# Designing a Minibinder Around a Tyrosine on an Archaeal Enzyme

A tyrosine sits on a strand of the deoxyuridine 5'-triphosphate nucleotidohydrolase from Methanocaldococcus jannaschii, offering a ring to lean on and a hydroxyl to hydrogen-bond with. Here, variants of an 84-residue minibinder were ranked against the surface around it. Every structure and binding outcome below was computed, and none was measured in the lab.

Target sequence: IIGANTSKNFFDNLEEEQIQQCGIDLRVWKIFKIEGEGVIDFSNEKRKLPNYIEIFNSEKDEHIKLDRGVYIVKVADYIKIPENVAGFAYPRSSLLRMGATLYSAVHDPGYEGRPEYLMQVFNPITIYKYARIAQIVFVECRDVKGVYEGIYKGR

Starting binder: SELSIEEEDALFNKMMHQGLEEFFELLKNSPNGGKYTPEMRAQVEEMLREIAKENGPPAMLADMFMDQFMMFVAAFYANVAAKQ

In silico complex, binder last:
């Protein structure tokens, strides 16, 4: 694992509280509710995405109460991952303890942007602007090609 | 017997970080190139139990750690499959 003193340089505008020993805590920016019916089929001929409705924006709103449901969370943290590094994101234990989760994700080398995660709420939760909801850690990808050969072949 | 929020977050993160390092070491030493088999899953679960035993978290935190790490493993292998 790449230490946070190094991996903090993959970001801009981090707050000190986000910089942990081996990872970076990620802050909520926007929350979307999934509305409407998605359609999935064999051929993709009938494939249709549902609507994504912004229900929260940390630049406009102080907090939001989320009832049980599924949401998309976009983080405020802009990440520029080096070409030889992969990112692994998972929810903070505080989120889990409150009866919500965030699906863990893998971010490929060279990823640049603000990640989005599927969030599942089982028990009502209030989220304040820029709340720290997840942690991301980074691992060198190219230095472990032999170990990942069957997994990362063709990257 | 009661951890502060900060202590709980730190212990959870410690176990997650230890799990990640040991998981990649397990992949590195795997004779089949790290493929996700029932045997690999069992090895990961045993590894997680040993990490929890070493760190001595409250039972709820141990369960949270193990569940989240197995979800990470699922996401990891799903990401690999999507690239093939």

The binder initially met the target with its first and third helices, gathering F12, M16 and H17 around that tyrosine, Y90. Each mutant was built on, and compared with, the best binder so far, called the working design.

## N13Y and K83E

The binder's N13, in helix 1, rested against target Q135, while its K83, in helix 3, formed a salt bridge with target D108. The double mutant was predicted to be a slightly weaker binder than the working design and was dropped. Its position on the target was uncertain. A glutamate facing D108 could be repelled, but the bulky tyrosine might also have been responsible.

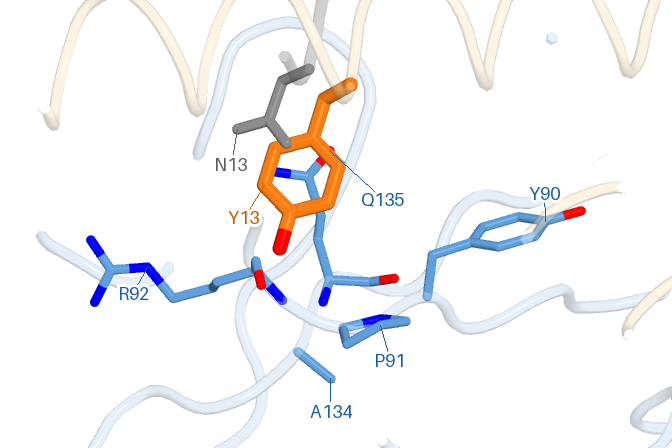
N13Y with target Y90, R92 and Q135, showing the old side chain in gray, the new one in orange and target residues in blue. Throughout, dashed lines are the polar contacts of just the one model drawn; some don't hold up in repeat predictions, and the text doesn't count them.

## P58D and N79W

The binder's loop residue P58 had no consistent target contact, whereas N79, in helix 3, touched target V106 and hydrogen-bonded to D108. This mutant's predicted affinity decreased, and it was set aside. No reliable binding arrangement emerged, so the effect of changing the loop could not be told from that of adding a large ring.

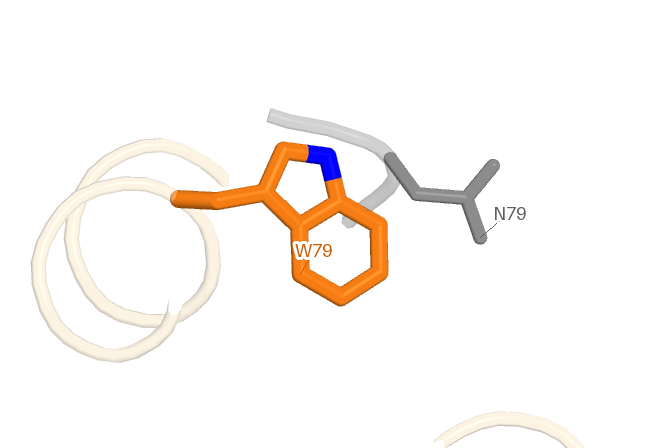
N79W, with the old binder overlaid on the new pose.

## N13D

This mutation put a negative charge on binder N13, which lay against target Q135. Predicted affinity held, and the working design stayed unchanged. The aspartate hydrogen-bonded to target Y90 and Q135, suggesting that a small polar group fits here with or without a charge.

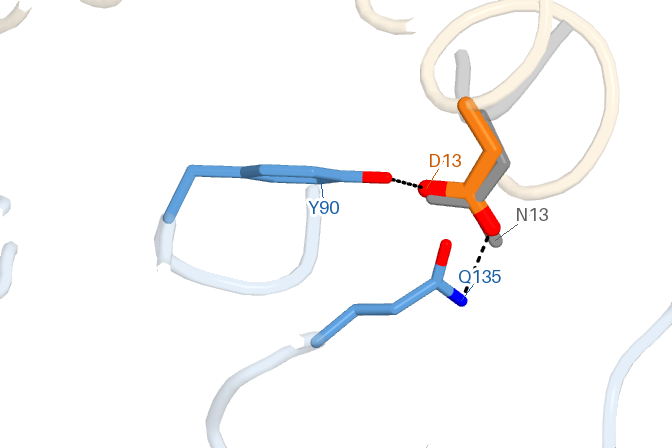
N13D beside target Y90 and Q135.

## N79A

Alanine replaced binder N79, the partner of target V106 and D108. The mutation was expected to leave the binder just as able to bind, and it was not kept. A79 sat against target Y148 and I151 instead. Either the hydrogen bond to D108 contributed little or the new packing made up for it.

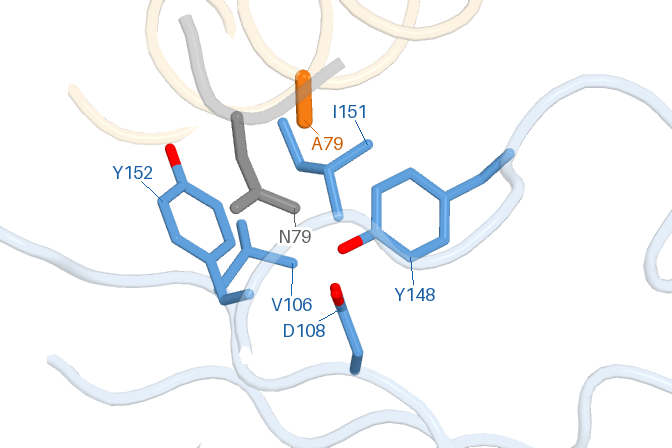
N79A among target V106, D108, Y148 and I151.

## L61H

In the binder's third helix, L61 only grazed target S93. The L61H mutant was modelled as a weaker binder than the working design and was discarded. It could not be placed on the target with confidence. The leucine may support the binder's own fold, a job that a more polar histidine would do poorly.

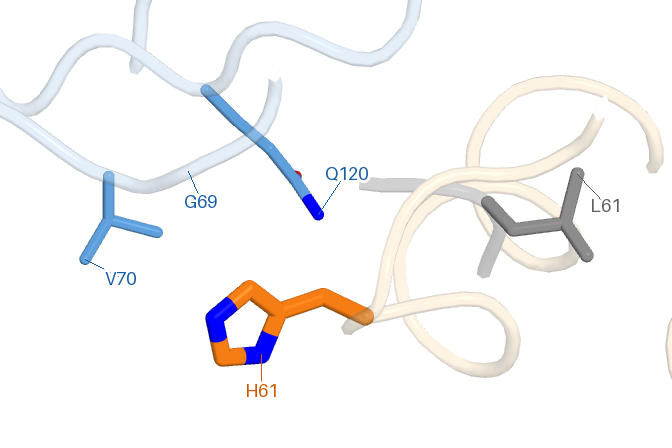
L61H with target G69, V70 and Q120, the old binder overlaid on the new pose.

## G33I

G33 lay in a binder loop, with no lasting hold on the target. With isoleucine there, computed affinity decreased, so glycine stayed. The modelled complex was too uncertain to interpret, though a side chain that branches next to the backbone may suit this loop's shape badly.

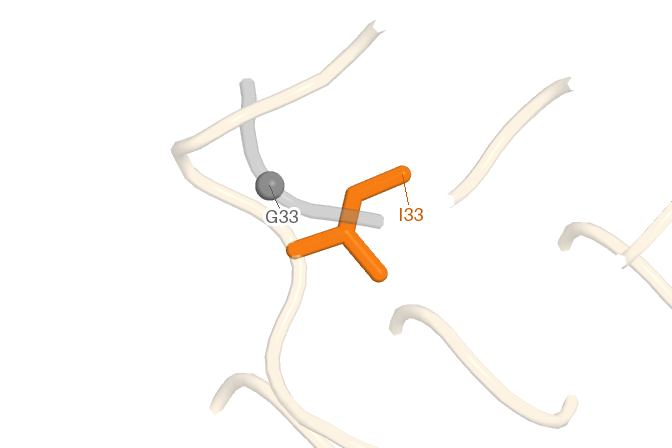
G33I, with the old binder superimposed on the new pose.

## L27M and K28R

Neither L27 nor K28, in the binder's first helix, consistently reached the target. After both mutations, predicted affinity held, and neither was carried forward. M27 and R28 made backbone hydrogen bonds with target Y148 and Y152, and the arginine also lay along target Y152, K153 and G154. This stretch near the end of the target chain may be too mobile to reward extra contacts.

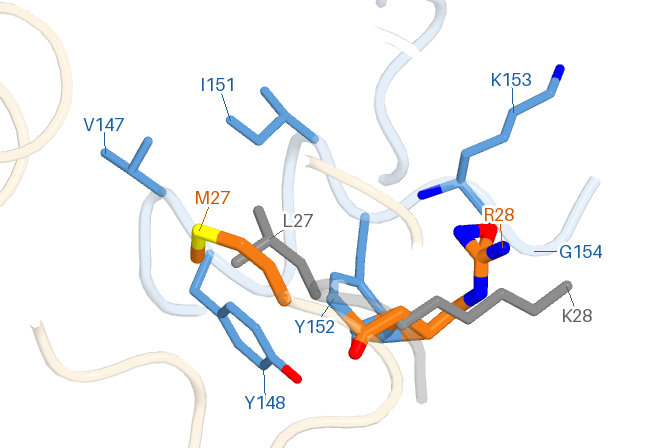
L27M and K28R near target Y148, Y152, K153 and G154.

## V80Y

Binder V80, in helix 3, had no regular partner on the target. V80Y was predicted to leave the binder just as able to bind, and valine remained. The tyrosine settled against V147 and I151 in the same terminal stretch of the target. Elsewhere, binder D9 lost its hydrogen bond to target S94 and came near the like-charged D25, possibly offsetting any gain.

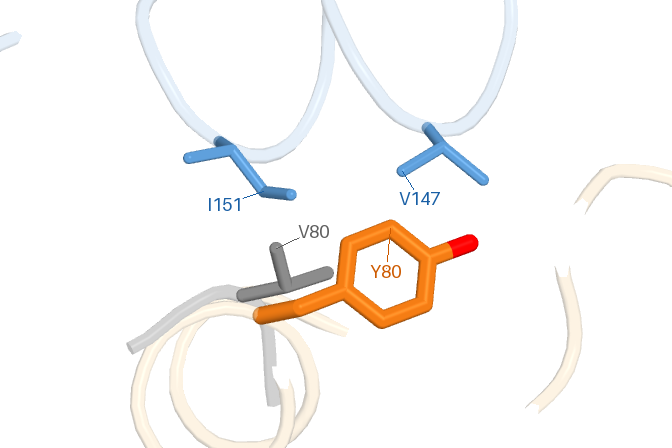
V80Y beside target V147 and I151.

## G33P and F72L

This mutant changed the binder's loop glycine, which lacked a stable target contact, along with F72, which leaned from helix 3 onto target F88. It was predicted to be a stronger binder and became the working design.

L72 kept the contact with target F88 and added S104, while P33 still had no steady partner. Leucine may fit this spot better than a rigid ring, or proline may hold the loop in a useful shape that isoleucine could not. Neither mutation was tested alone, so the credit belongs to the pair.

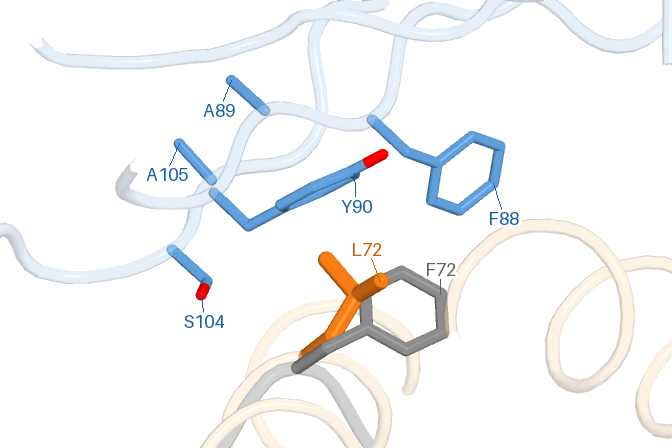
F72L among target F88, Y90 and S104.

## E8D and N13D

In the binder's first helix, E8 formed a salt bridge with target R97, and N13 now just brushed target Y90 and Q135. The mutant's modelled affinity was maintained, and the working design stood. The shorter D8 preserved the salt bridge. D13 hydrogen-bonded to target Q135 but sat near target D25, so attraction and repulsion may have cancelled.

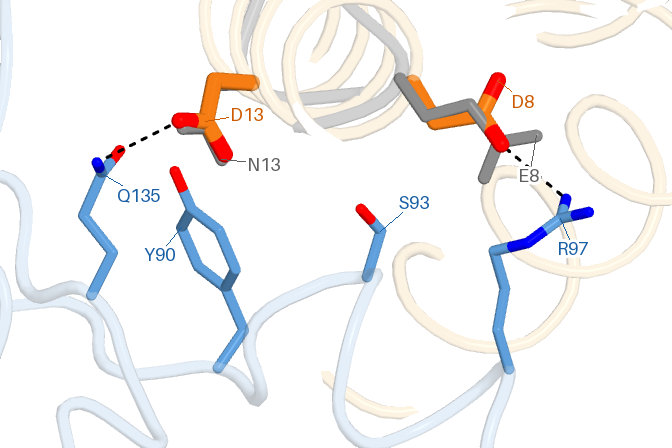
E8D and N13D with target Y90, S93, R97 and Q135.

## E8W and F12W

Tryptophans replaced binder E8, paired with target R97, and binder F12, nestled against target Y90, S93 and L96. Computed affinity held, and the mutations were not adopted. W8 lay against R97, where contact between ring and cation might substitute for the salt bridge. W12 retained the phenylalanine's partners and hydrogen-bonded to the backbone of target P91, suggesting room for a larger aromatic.

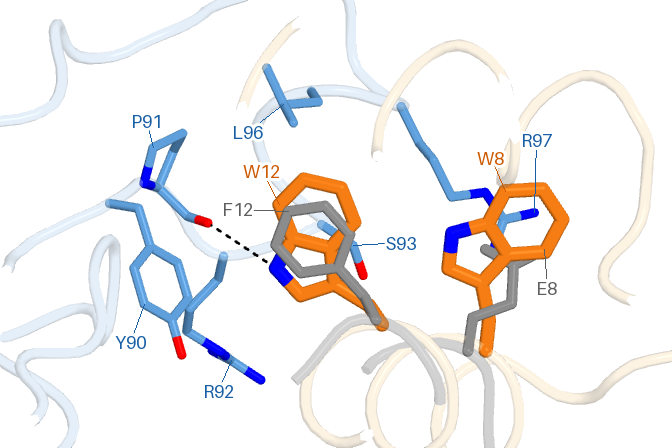
E8W and F12W with target Y90, P91, S93, L96 and R97.

## E8Y and H17I

Here binder E8, the partner of target R97, changed together with binder H17, which touched target I1 and C22 and hydrogen-bonded to Y90 and Q135. The pair was expected to leave the binder equally able to bind and was not kept.

Y8 rested on target R97. I17 gave up the hydrogen bonds but touched target I1, C22 and V137, while binder L20 lost its contact with V137. Nonpolar packing may have compensated for the missing polar bonds.

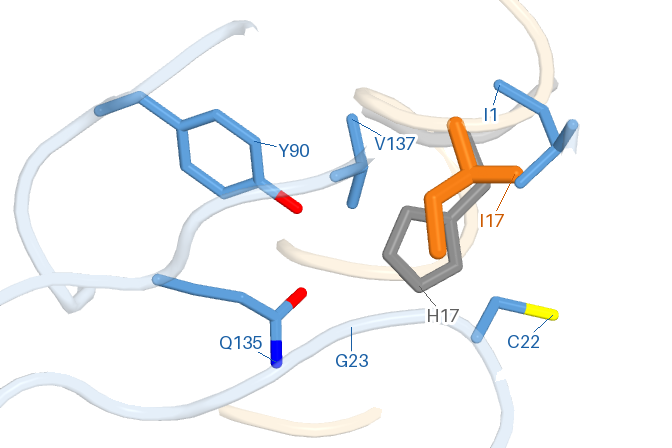
H17I among target I1, C22, Y90, Q135 and V137.

## M60E

In the working design, M60 reached from helix 3 to lie against target R97. The M60E mutant was predicted to be a slightly stronger binder and became the new working design. E60 formed a salt bridge with the arginine, which probably suited that positive charge better than a neutral methionine did.

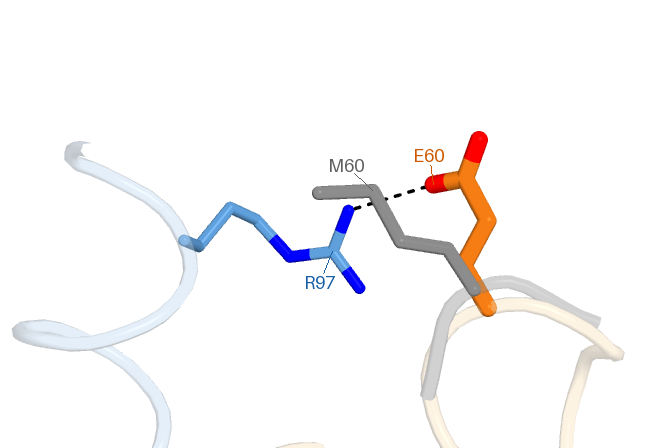
M60E beside target R97.

## D9E

Binder D9, in helix 1, made a salt bridge with target R92 and hydrogen bonds to S93 and S94. The D9E mutant's predicted affinity increased slightly, and the mutation was kept. E9 retained the salt bridge but lost the hydrogen bonds, and binder N13 no longer rested on target Q135. Those losses do not explain a gain, though the longer side chain may meet R92 with less strain.

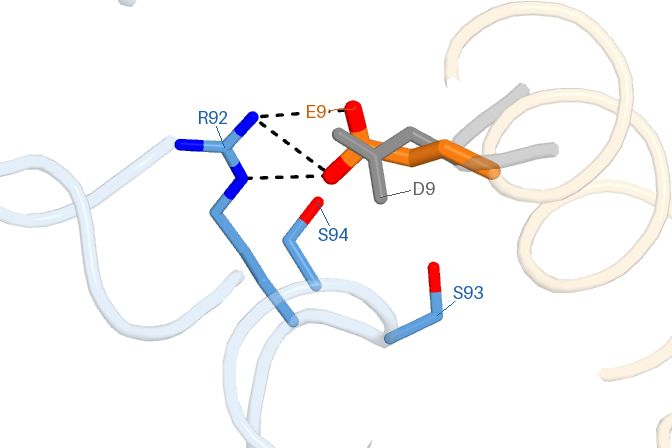
D9E with target R92, S93 and S94.

## The resulting design

The best design carried G33P, F72L, M60E and D9E. Its predicted binding ranked far above the start's, with moderate confidence in the modelled interface.

Final binder: SELSIEEEEALFNKMMHQGLEEFFELLKNSPNPGKYTPEMRAQVEEMLREIAKENGPPAELADMFMDQFMMLVAAFYANVAAKQ

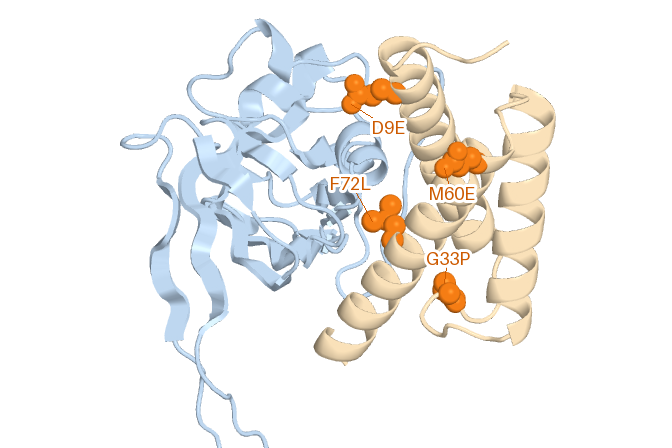
The final complex, with the target in pale blue, the binder in pale orange and side chains that differ from the start as orange spheres.

## What this target wants from a binder

The predictions favor a largely nonpolar center. On binder helix 1, an aromatic at position 12 and methionine at 16 cover target Y90, while L20 and F24 meet target F88. On helix 3, M64 and Q68 lie against target L96, M71 meets target Y103, and L72 and F76 join in around target F88. Most of these roles rest on modelled contacts alone, and leucine at 72 was favored only in combination with proline at 33.

Around that center, the predictions favor complementary charges: glutamate at binder position 9 for target R92, and at 60 for target R97. Binder K83 is probably worth keeping opposite target D108. Other binder positions looked more forgiving in the combinations tried, with 8 accepting an acid or an aromatic, 13 aspartate, 17 isoleucine and 79 alanine.

Extra contacts with the target's terminal stretch brought no clear predicted benefit. The predictions argue against histidine at binder position 61, isoleucine at 33, the P58D and N79W pair and, more mildly, the N13Y and K83E pair.